User: The target is a bacterial GIY-YIG nuclease family protein, possibly just one domain of it, and the design is a 79-residue minibinder.

Target sequence: MDQNMLNIGGRHFYGPYSFDEWAPPAEGGIYAILTGTGLMLNSEELLYLGISRNFADGRIGRFHYAYRSWLANSEPRGNLYIAIYPMPYASELQLALEEEKLVKLINPLCNQLHSPVMRSLFR

Starting design: SRRRRQIERIVREAVERSKDPRLREALRALGDAALAYLEDPEAGRERFQEAMMGVYAALAFMDDVPEEQLEELAEVLAQ

How does the design sit on the target?

Reply: All structures and binding effects here are computed predictions, and none is measured. The binder leans mainly on its third helix, where M53, Y56 and A57 meet target F63, and Y56 also reaches target Y65. Binder Y37, F48, M52, A74 and A78 cover a hydrophobic patch of target V117, M118, L121 and F122. Binder R45 forms a salt bridge with target E92, binder Q49 hydrogen-bonds to target R59, and the backbone of binder L59 and M62 hydrogen-bonds to target R68.

User: Taking that as the baseline, estimate whether the binder mutation F61D improves, impairs or maintains binding.

Reply: It likely improves binding, so F61D enters the baseline. Neither side chain at this loop position touches the target consistently, and binder M52 even loses its packing against target M118. The contacts leave the gain unexplained, though aspartate may suit an exposed loop better than an aromatic ring.

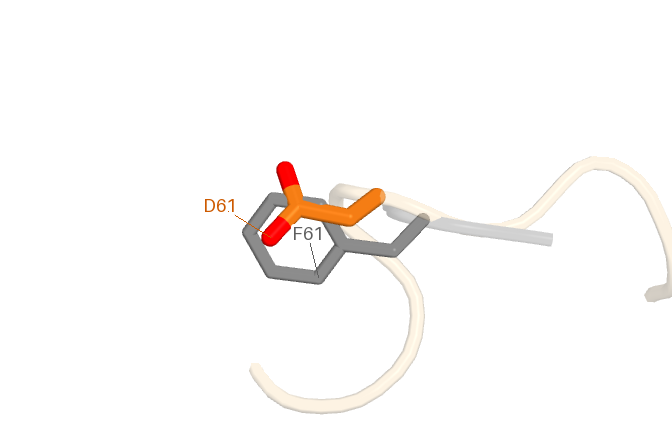
F61D has no target residue near enough to draw; close-ups show old side chains in gray, new ones in orange and target residues in blue. Each close-up shows one of several predicted models, with close polar atoms joined by dashes; some don't hold up in repeat predictions, and the text doesn't count them.

User: Claim: the R45N+E46Y variant and the baseline are predicted to bind about equally. True or false?

Reply: False; predicted binding is far worse, and the baseline stays. Binder R45 pairs with target E92, despite the like charge of target R53 nearby, and binder E46 pairs with target R59. With both replaced by neutral residues, the variant has no reliable placement on the target. Losing these salt bridges is a plausible cause, but the mutations' effects cannot be separated.

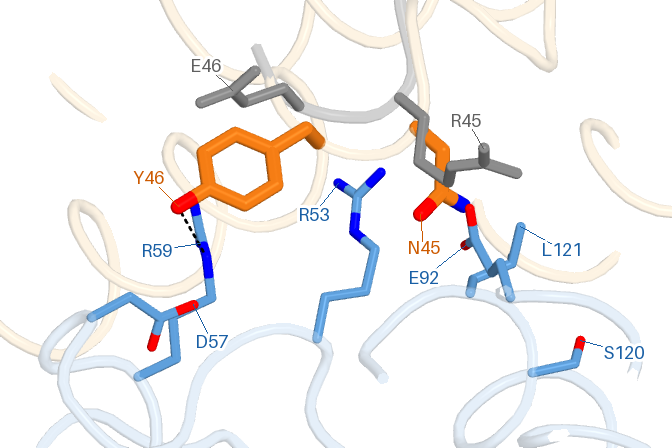
R45N+E46Y is shown with target R53, D57, R59, E92, S120 and L121.

User: Is R47A expected to weaken or strengthen the binder's grip?

Reply: Neither; the predicted grip is essentially unchanged, and R47 stays. Although it lies in the third helix, position 47 makes no lasting contact as arginine or alanine, which may explain the tolerance. Binder Q49 stops packing against target F122, at no evident cost.

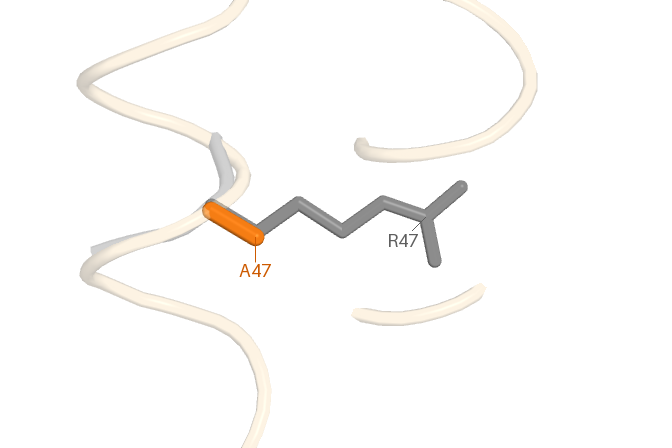
R47A is shown with no target residue in drawing range.

User: Estimate what A57P does to binding.

Reply: It likely impairs binding severely, so it is dropped. Binder A57 rests against target F63, whereas the proline variant finds no dependable binding position. Proline lacks the backbone NH needed for helical hydrogen bonding, so it probably distorts the helix carrying much of the interface.

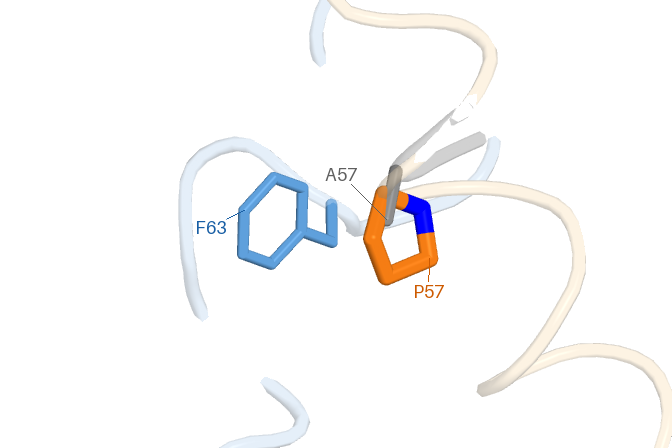
A57P is shown beside target F63.

User: True or false: Y56G+L70F should bind about as well as the baseline.

Reply: False; it is predicted to bind far worse and is set aside. Binder Y56 lies against target F63 and Y65, while L70, in the fourth helix, only grazes target M118. The variant cannot be placed with confidence. Glycine removes the aromatic packing and tends to loosen helices, but the bulkier F70 could share the blame.

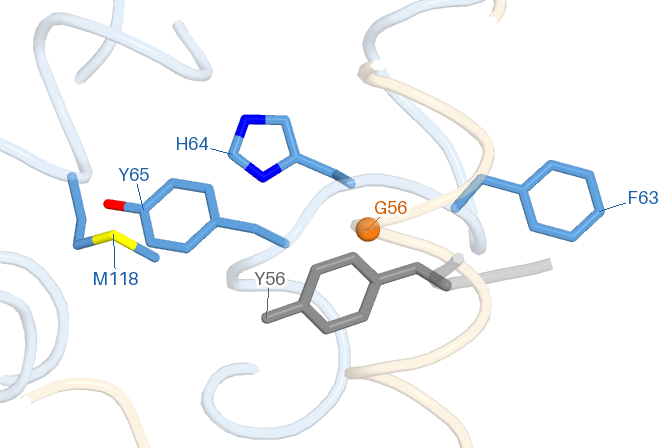
Y56G is shown with target F63, H64, Y65 and M118.

User: Would A74R weaken or strengthen the modelled grip?

Reply: It greatly weakens the modelled grip, so alanine stays. Binder A74, in the fourth helix, sits against target M118, and with arginine no convincing complex emerges. A long, charged side chain probably fits badly where a methyl group meets a hydrophobic surface.

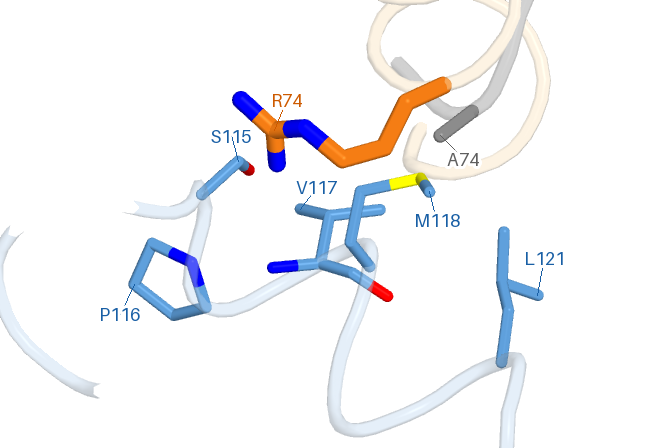
A74R, laid onto the earlier design's pose, is shown with target S115, P116, V117, M118 and L121.

User: Estimate whether A57E+P66V improves, impairs or maintains binding.

Reply: It likely improves binding, and both mutations join the baseline. Binder E57 packs against target F63 as alanine does, perhaps through the nonpolar stem of its side chain. Loop position 66 has no regular contact as proline or valine, and binder R45 gains packing against target R53. Neither mutation can be credited alone.

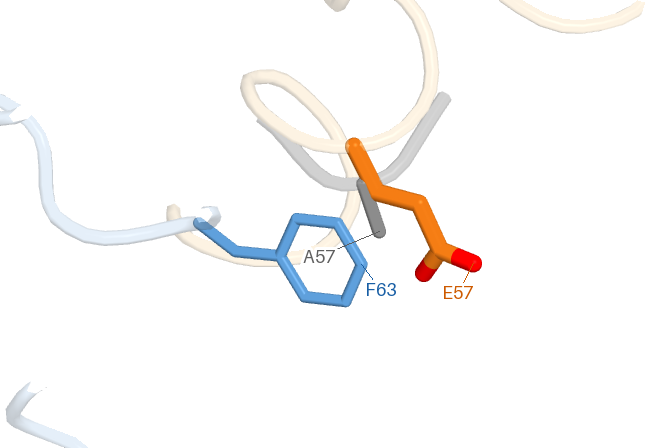
A57E is shown next to target F63.

User: Claim: D63P leaves predicted binding about the same. True or false?

Reply: False; the variant is predicted to bind better and becomes the baseline. Binder position 63 just brushes target R68 before and after, so contacts do not account for the gain. Proline may stiffen this loop right beside binder M62, whose backbone bonds to that arginine.

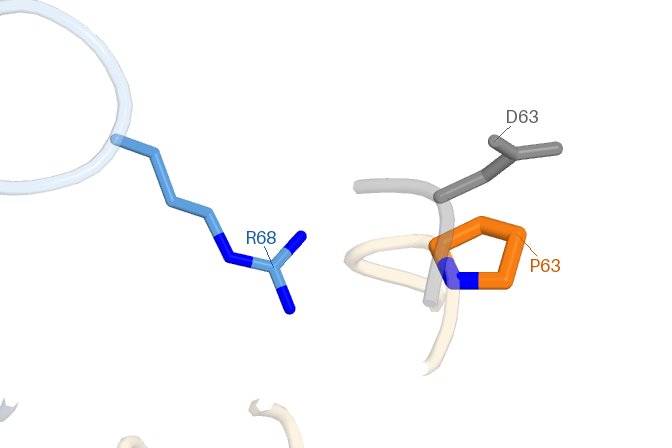
D63P is shown with target R68.

User: Does G54L look likely to tighten or loosen the grip?

Reply: It loosens the predicted grip, so glycine is kept. Neither residue at this third-helix position has a stable contact with the target, leaving the cause unclear. Leucine might crowd the binder's own helices.

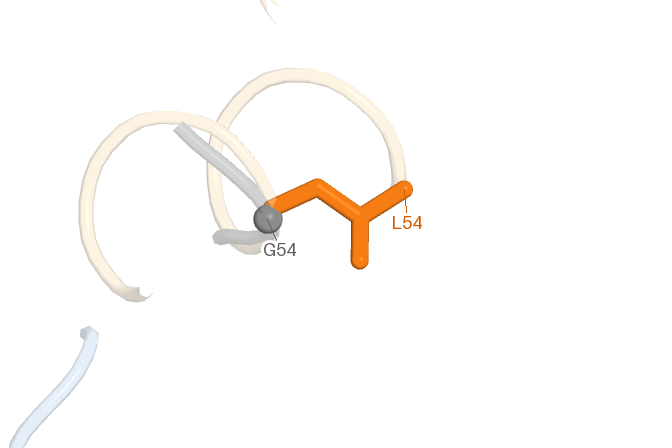
G54L is shown without any target residue close enough to include.

User: What is your estimate for A74Q?

Reply: It likely impairs binding by a large margin and is not kept. Binder Q74 retains alanine's packing against target M118 and even adds a hydrogen bond to that residue's backbone, so an extra bond is no guarantee of progress. Together with A74R, this suggests the site has little tolerance for long, polar side chains.

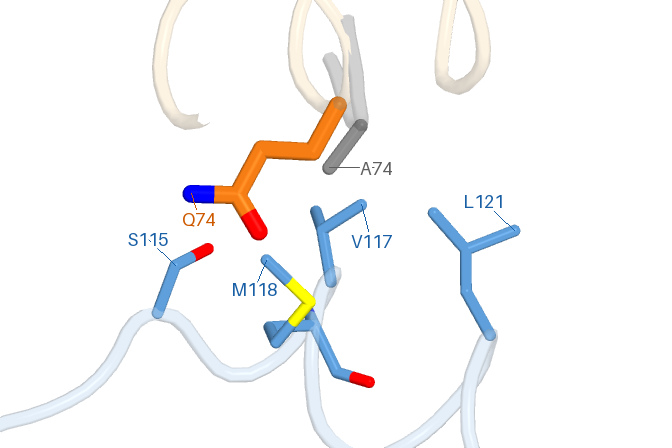
A74Q is shown among target S115, V117, M118 and L121.

User: True or false: R45K+L59A and the baseline are expected to bind about equally.

Reply: True, about equally in the predictions, so the baseline stands. Binder K45 preserves the salt bridge to target E92, shedding both the packing and the close like-charge approach to target R53. Binder A59 only skims target R68, and the backbone bonds to it from binder positions 59 and 62 disappear. Meanwhile, binder E71 gains packing against target M118. These changes may offset each other, and lysine seems able to supply the charge at 45.

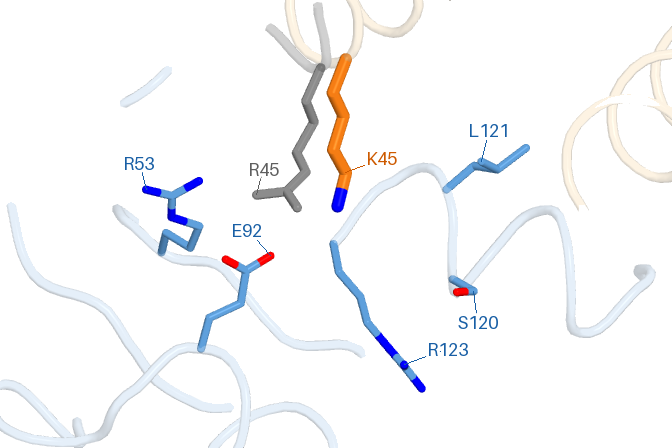
R45K is shown with target R53, E92, S120, L121 and R123.

User: Is E57D predicted to weaken or strengthen the grip?

Reply: It weakens the predicted grip, so E57 remains. Both residues pack against target F63 and carry the same charge. Aspartate is one methylene shorter and less comfortable in a helix, either of which could explain the loss.

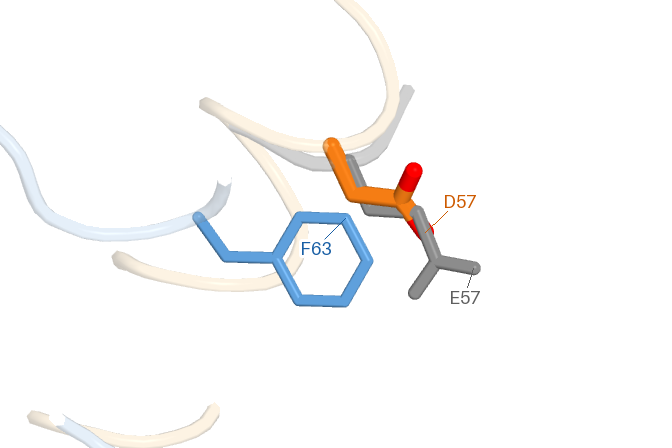
E57D is shown alongside target F63.

User: Estimate whether G44N+E50D improves, impairs or maintains binding.

Reply: It likely improves binding, and both mutations are carried forward. In the third helix, position 44 makes no persistent contact either way, while D50 keeps the salt bridge that E50 makes with target R59. Binder E46 gains packing against that arginine, and binder M53 loses its packing against target F122. The shorter acid may settle the residues around target R59, or replacing glycine may steady the helix; this variant cannot tell them apart.

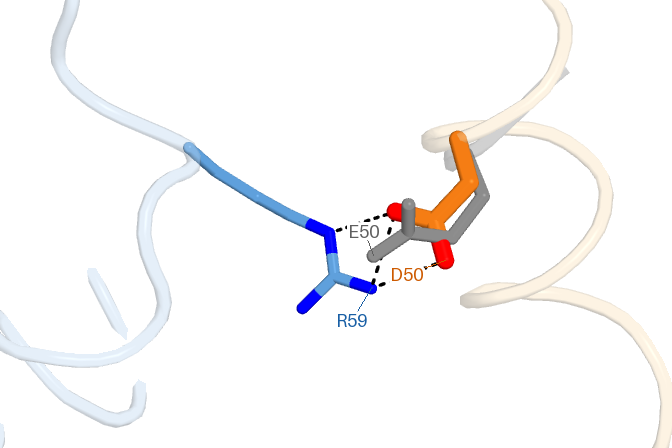
E50D is shown with target R59.

User: Claim: M52F is predicted to bind about as well as the baseline. True or false?

Reply: True; predicted binding is about equal, and methionine stays. Binder F52 meets the same target M118 and F122, suggesting that either large hydrophobic residue serves. Nearby, the backbone bond to target R68 shifts from binder L59 to A60, and L59 packs against the arginine instead.

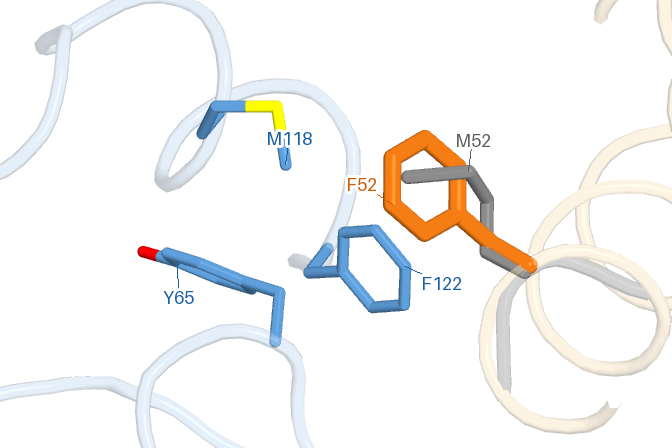
M52F is shown with target Y65, M118 and F122.

User: Should K19E+M52F weaken or strengthen the grip?

Reply: Neither; the computed grip is essentially unchanged, so neither mutation is adopted. Binder loop position 19 has no settled contact with either charge. F52 now reaches target Y65 as well as M118 and F122, the backbone bond to target R68 again moves from binder L59 to A60, and binder E42 no longer lies close to the like-charged target E92. Since M52F alone is also neutral, K19E appears to add little.

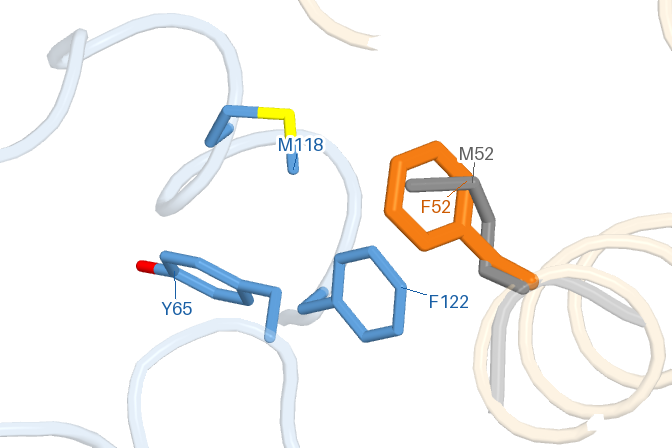
The M52F mutation of this pair is shown with target Y65, M118 and F122.

User: Estimate the effect of R22K on binding.

Reply: It likely maintains binding, and the baseline keeps R22. This second-helix position has no sustained contact with the target as either residue, and the swap preserves its charge, which fits the neutral outcome.

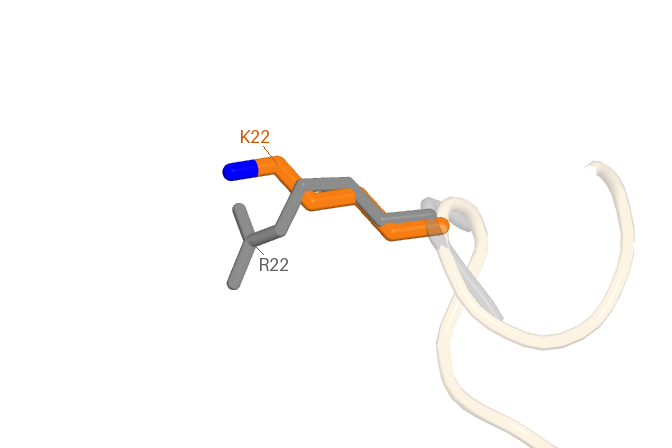
R22K is shown with no target residue near enough to appear.

User: Which design comes out best overall?

Reply: The one carrying G44N+E50D+A57E+F61D+D63P+P66V. It is predicted to bind far better than the start, and its interface is modelled with confidence.

Final design: SRRRRQIERIVREAVERSKDPRLREALRALGDAALAYLEDPEANRERFQDAMMGVYEALADMPDVVEEQLEELAEVLAQ

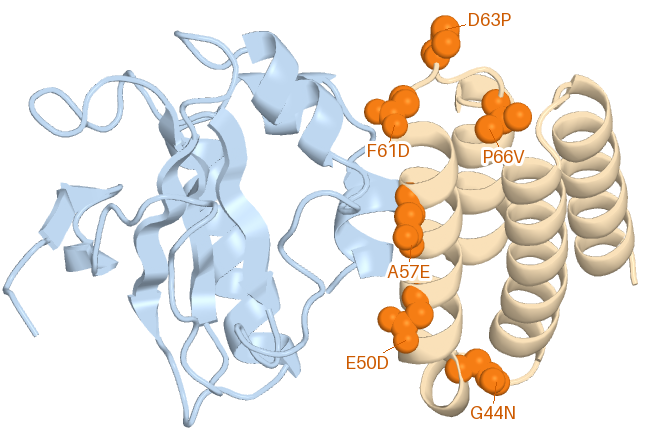
The whole final complex shows the target in pale blue, the binder in pale orange and side chains that differ from the start as orange spheres.

User: What does this target want from a binder?

Reply: The predictions favor hydrophobic cover for target V117, M118, L121 and F122. Binder Y37, F48, L77 and A78 supply it, along with methionine or phenylalanine at 52 and a small alanine at 74. Binder M53, the aromatic Y56 and E57 cover target F63, with Y56 extending to target Y65.

Around that core, they favor a positive residue at binder 45 facing target E92, and acids at 46 and 50 beside target R59. Binder Q49 bonds to that arginine and to the backbone of target L121 and R123, and binder E75 bonds to target S115. The binder backbone around 59 to 62 engages target R68, and the adjoining loop does better with D61 and P63, despite little direct contact.

They argue against long, polar residues at binder 74, proline or aspartate at 57, and leucine at 54. Removing the charges at 45 and 46 together also fares badly, as does replacing Y56 with glycine while enlarging L70.